Scientist: The target is the regulator of nucleoside diphosphate kinase: MPPSILVSSHDLARLEAMLESSALNNHPAAAALADELGRARVVPPDQIPGDVVTMHSRIECEDELHGERHTLTLVYPHEADVQHSRISVLAPVGTALLGLSVGQSIDWRAPGGRDLRLRVTAVHDQPEAAGDFRR

The starting design is a 90-residue minibinder: SKAEKLIKKAEEVIESSDKKLKKILKENKDDPKKMKKKAKELLKETKKELEKIEKAVKKVTSDKDIQLKAFYLIHNYLDDFHFLIKFLPN

Where do they meet?

Colleague: Binder helix 3 runs from target S22 and A23, past V82 and L90, to a largely hydrophobic patch around W108. Helix 1 meets target P111, G112 and R114. All structures and outcomes here are computational predictions, with no measurements behind them.

Scientist: The first step is F to S at position 87, on helix 3. The ring touches target E62, D63, H70, W108, L116 and L118.

Colleague: Predicted binding is reduced, so the start remains our baseline. Serine only grazes the target and is probably too small and polar for this patch.

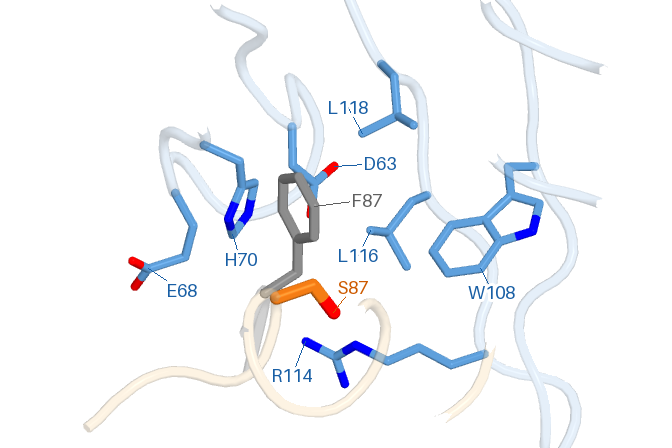
F to S at position 87, with the old side chain gray, the new orange, and target residues including H70 and W108 blue. Each close-up shows one of several predicted models, with close polar atoms joined by dashes; the text goes by what most predictions agree on, which may be fewer bonds.

Scientist: What about D to E at position 79, on helix 3 against target V82?

Colleague: It outperforms in silico and becomes the baseline. Glutamate keeps that contact and hydrogen-bonds to the backbone of target S88, which its extra methylene likely brings within reach.

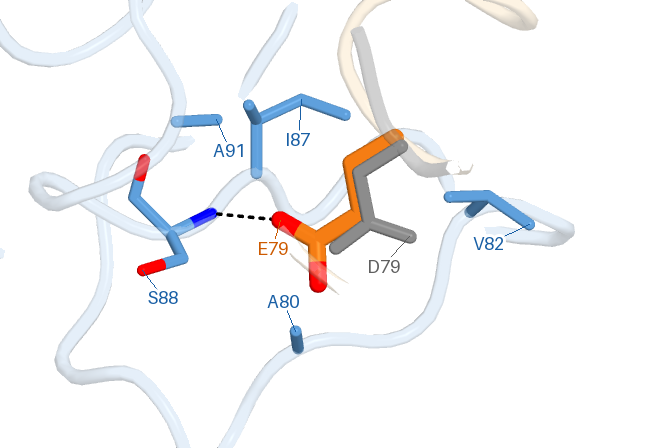
D to E at position 79, with target V82 and S88.

Scientist: Next door, D to L at position 80? The aspartate lies against target P92 and P111 and hydrogen-bonds to W108 and the V93 backbone.

Colleague: Predicted affinity is far lower, and no reliable pose emerges. Leucine's side chain cannot accept hydrogen bonds, which may remove an anchor.

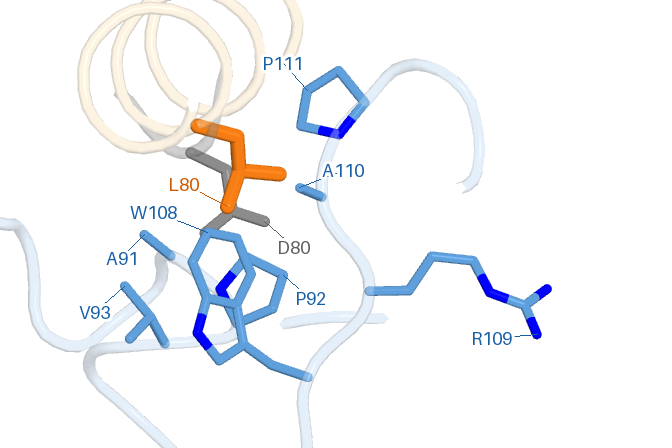
D to L at position 80, with target V93 and W108.

Scientist: And E to V at position 79, where glutamate meets target V82 and S88?

Colleague: That underperforms badly in silico. Valine touches target V82, I87 and A91, but this hydrophobic packing apparently cannot replace the hydrogen bond to S88.

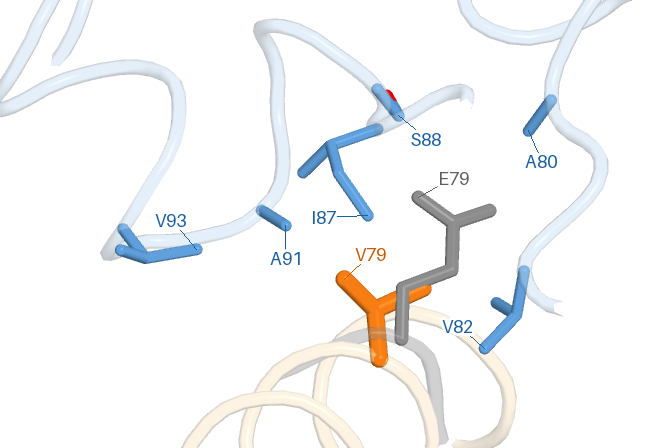
E to V at position 79, with target V82, I87, S88 and A91.

Scientist: On helix 1, D to H at position 18? Aspartate touches target P111 and bonds to the G112 backbone.

Colleague: It is predicted to bind more weakly. Histidine still bonds to G112 and rests against it, but leaves P111, so the bulkier ring may fit less well.

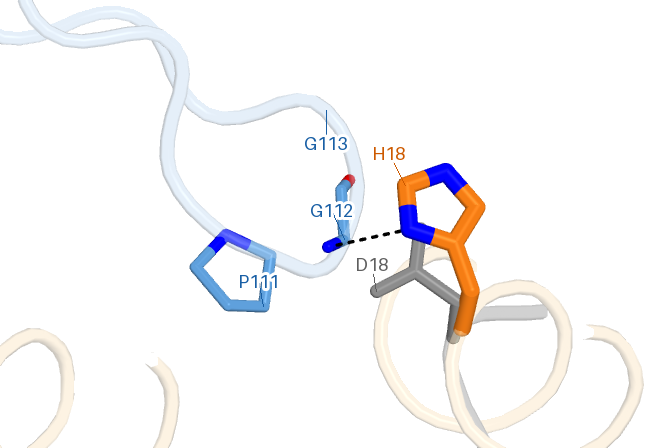
D to H at position 18, with target P111 and G112.

Scientist: Now L to F at both positions 25 and 84. Binder L25, on helix 1, touches target G112 and R114; L84, on helix 3, touches target W108, A110, P111 and R114.

Colleague: Predicted affinity is higher, and both mutations carry forward. F25 keeps only R114, F84 adds target L116, and binder F81 now meets P111. Larger rings plausibly cover the surface better, though this step cannot separate their contributions.

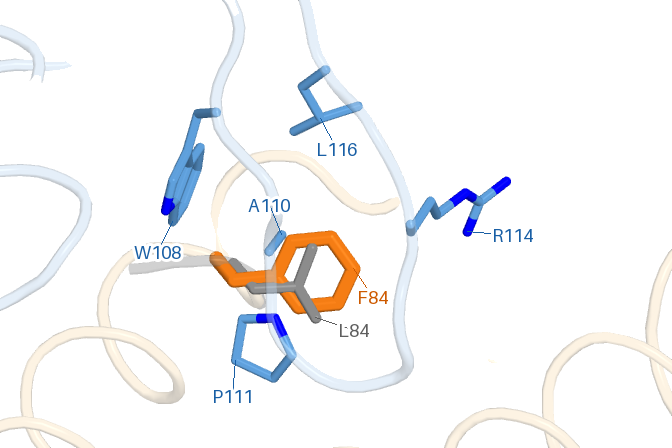
L to F at position 84, with target W108, R114 and L116.

Scientist: What of K to E at positions 29 and 34, in a loop and helix 2? Neither lysine has a lasting target contact.

Colleague: Predicted binding is essentially unchanged, so the baseline stays. The glutamates form no lasting contacts either, presumably the reason their charge matters little.

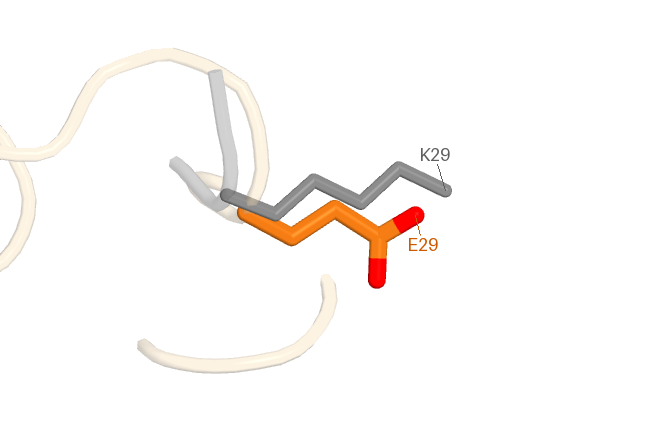
K to E at position 29, with no target residue close enough to draw.

Scientist: On helix 3, D to W at position 65? Aspartate hydrogen-bonds to target S22 and touches A23.

Colleague: Predicted binding drops sharply. Tryptophan retains only A23, suggesting that bulk is a poor substitute for pairing with the serine.

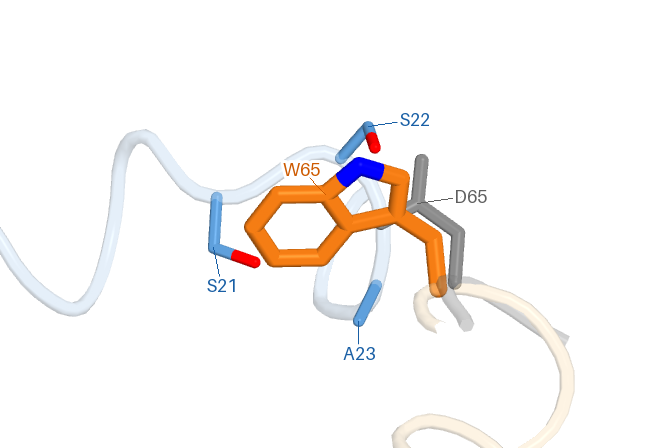
D to W at position 65, with target S22 and A23.

Scientist: Take F to V at position 84 with F to L at position 87. Both rings touch target W108 and L116, among others.

Colleague: The pair underperforms in silico. Binder V84 loses target R114 and L116, while L87 keeps only target H70 and W108. The smaller side chains probably underfill the patch, but neither can be singled out.

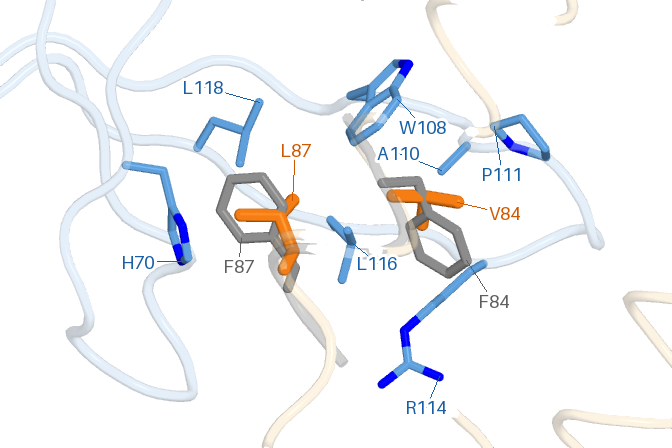
F to V at position 84 and F to L at position 87, with target H70, W108 and L116.

Scientist: How about Y to L at position 77 with F to K at position 87? The tyrosine, on helix 3, touches target P111; the phenylalanine covers the W108 patch.

Colleague: Predicted affinity is much lower, with no dependable pose to inspect. A charge in that hydrophobic patch could be costly, although losing the tyrosine may contribute.

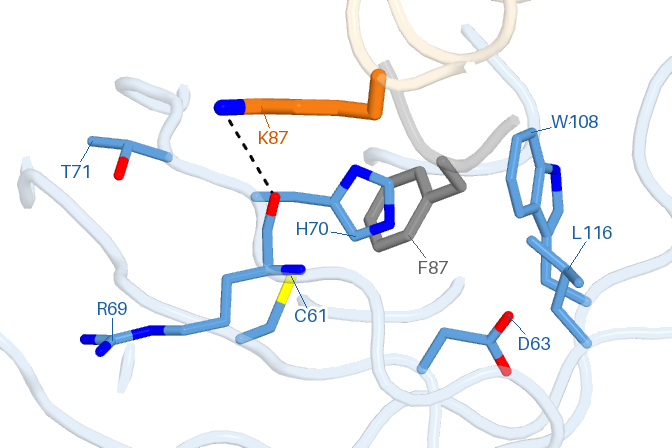
F to K at position 87, with target D63, H70 and W108.

Scientist: Then F to L at position 25 with F to M at position 81? They touch target R114 and P111, respectively.

Colleague: That design is predicted to bind more weakly. Both contacts survive, and small shifts elsewhere offer no clear explanation.

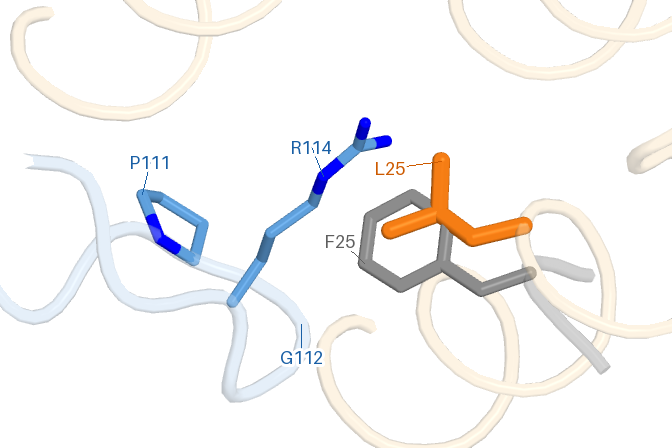
F to L at position 25, with target G112 and R114.

Scientist: And F to M at position 71, on helix 3 against target P77?

Colleague: It roughly ties in silico, and the baseline keeps phenylalanine. Methionine makes no persistent contact, so the ring probably contributes little.

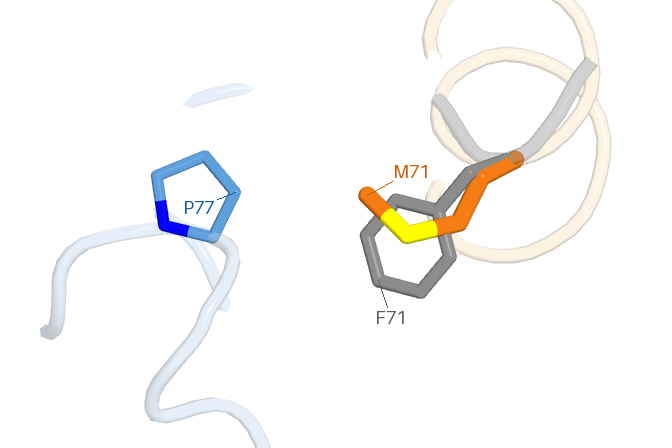
F to M at position 71, with target P77.

Scientist: What does D to L at position 65 do? The aspartate touches target S22 and A23, bonding to the serine.

Colleague: Predicted binding is greatly reduced. Leucine touches both residues but lacks the hydrogen bond. Tryptophan loses it too, making that bond the likely common factor.

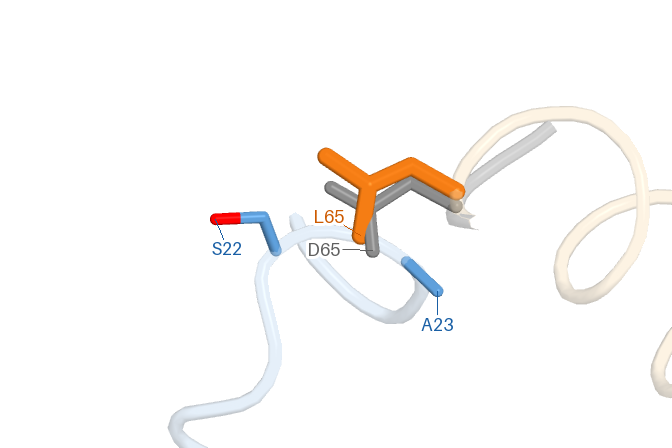
D to L at position 65, with target S22 and A23.

Scientist: Consider F to L at position 83. This helix 3 ring contacts target C61, H70, L72, I87, V93 and W108.

Colleague: It underperforms by a wide margin in silico. Leucine reaches only L72, V93 and W108, so this pocket seems to need size as well as hydrophobicity.

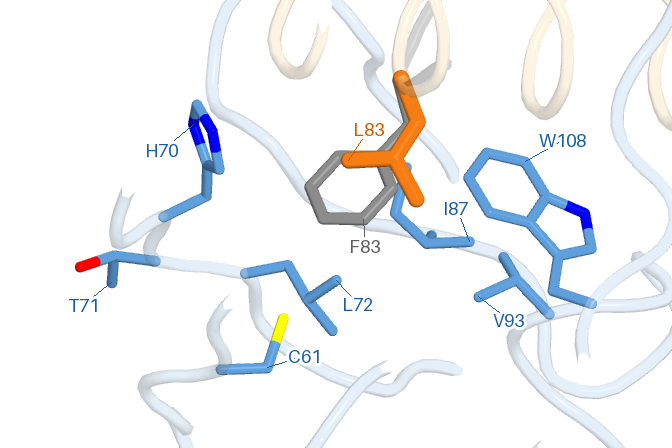
F to L at position 83, with target L72, I87, V93 and W108.

Scientist: And F to Y at position 84, against target W108, A110, P111, R114 and L116?

Colleague: Predicted affinity is lower. Tyrosine keeps every contact and adds a hydrogen bond to R114, so contacts don't explain it. Perhaps stripping water from the hydroxyl costs more than the bond returns.

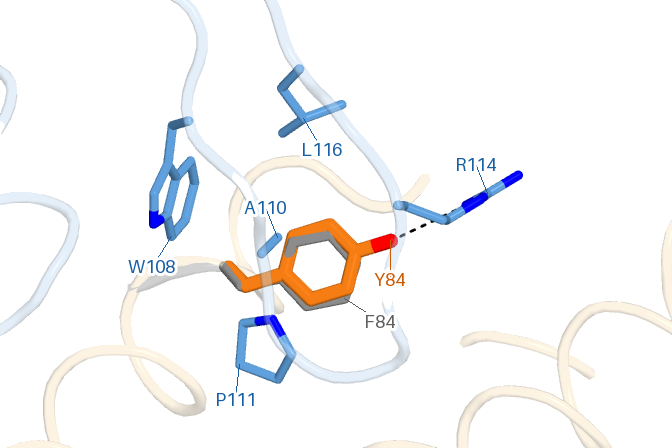
F to Y at position 84, with target W108 and R114.

Scientist: Within helix 3, N to P at position 76? Asparagine touches target L90 and A91 and bonds to the L90 backbone.

Colleague: This is predicted to bind more tightly and becomes the baseline. Proline touches both without that bond. Binder Y72 gains a backbone hydrogen bond with target H27, while a few contacts lapse, including binder Y77 with target P111. Proline often bends helices and might reseat this one favorably.

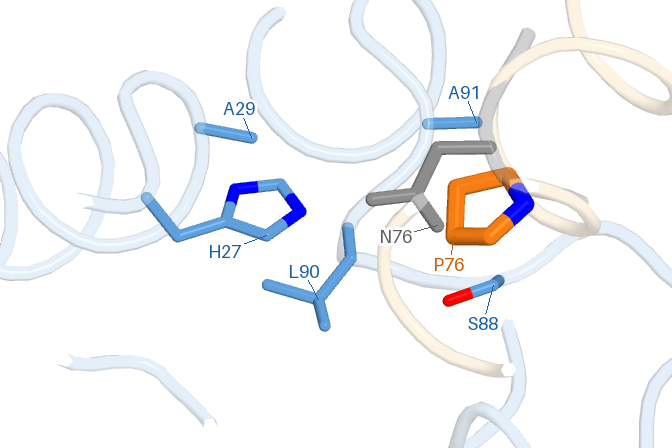
N to P at position 76, with target H27, L90 and A91.

Scientist: What about D to W at position 80, where aspartate bonds to target W108 and the V93 backbone?

Colleague: Predicted binding is far weaker. Tryptophan lies against target P92 and W108 through P111, but both bonds vanish, as does binder D18's bond to target G112. As with leucine, losing the carboxylate is the likely cause.

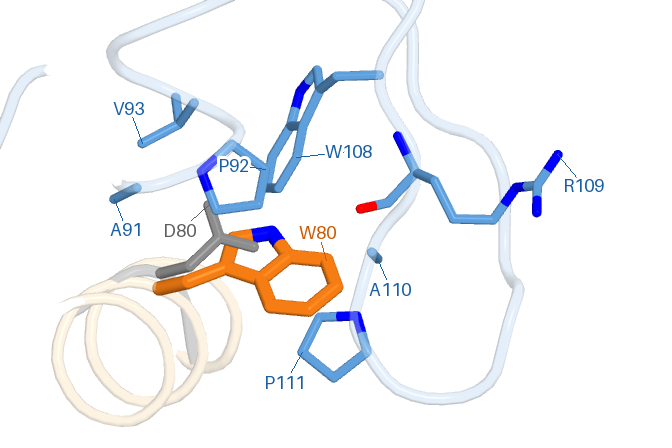
D to W at position 80, with target P92, V93, W108 and P111.

Scientist: Which design comes out best overall?

Colleague: The one combining L to F at positions 25 and 84, N to P at position 76 and D to E at position 79. It far outperforms the start in silico, with a confidently modelled interface: SKAEKLIKKAEEVIESSDKKLKKIFKENKDDPKKMKKKAKELLKETKKELEKIEKAVKKVTSDKDIQLKAFYLIHPYLEDFHFFIKFLPN

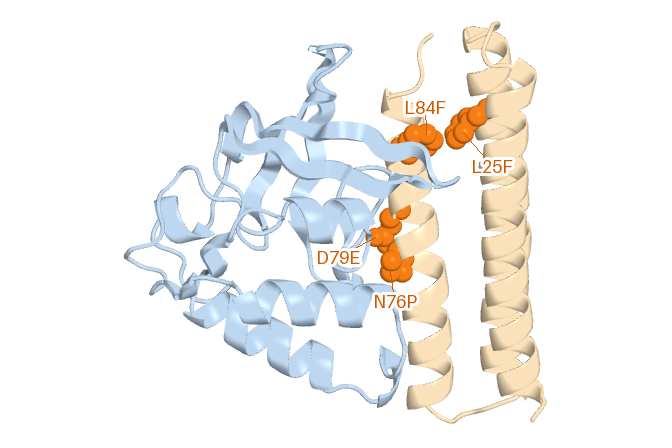
The final complex, with the target pale blue, the binder pale orange and mutated side chains as orange spheres.

Scientist: So what does this target want from a binder?

Colleague: The predictions favor phenylalanines at binder positions 83, 84 and 87, clustered around target W108. They also favor three hydrogen-bonding carboxylates: binder D65 to target S22, E79 to the target's S88 backbone, and D80 to target W108 and the V93 backbone. On the binder, proline is preferred over asparagine at 76 and aspartate over histidine at 18, while F25 and F81 have support only from paired mutations.

They argue against replacing the three carboxylates with hydrophobic side chains, shrinking the clustered rings, or adding a hydroxyl at 84. Binder positions 29, 34 and 71 appear tolerant of the changes tried.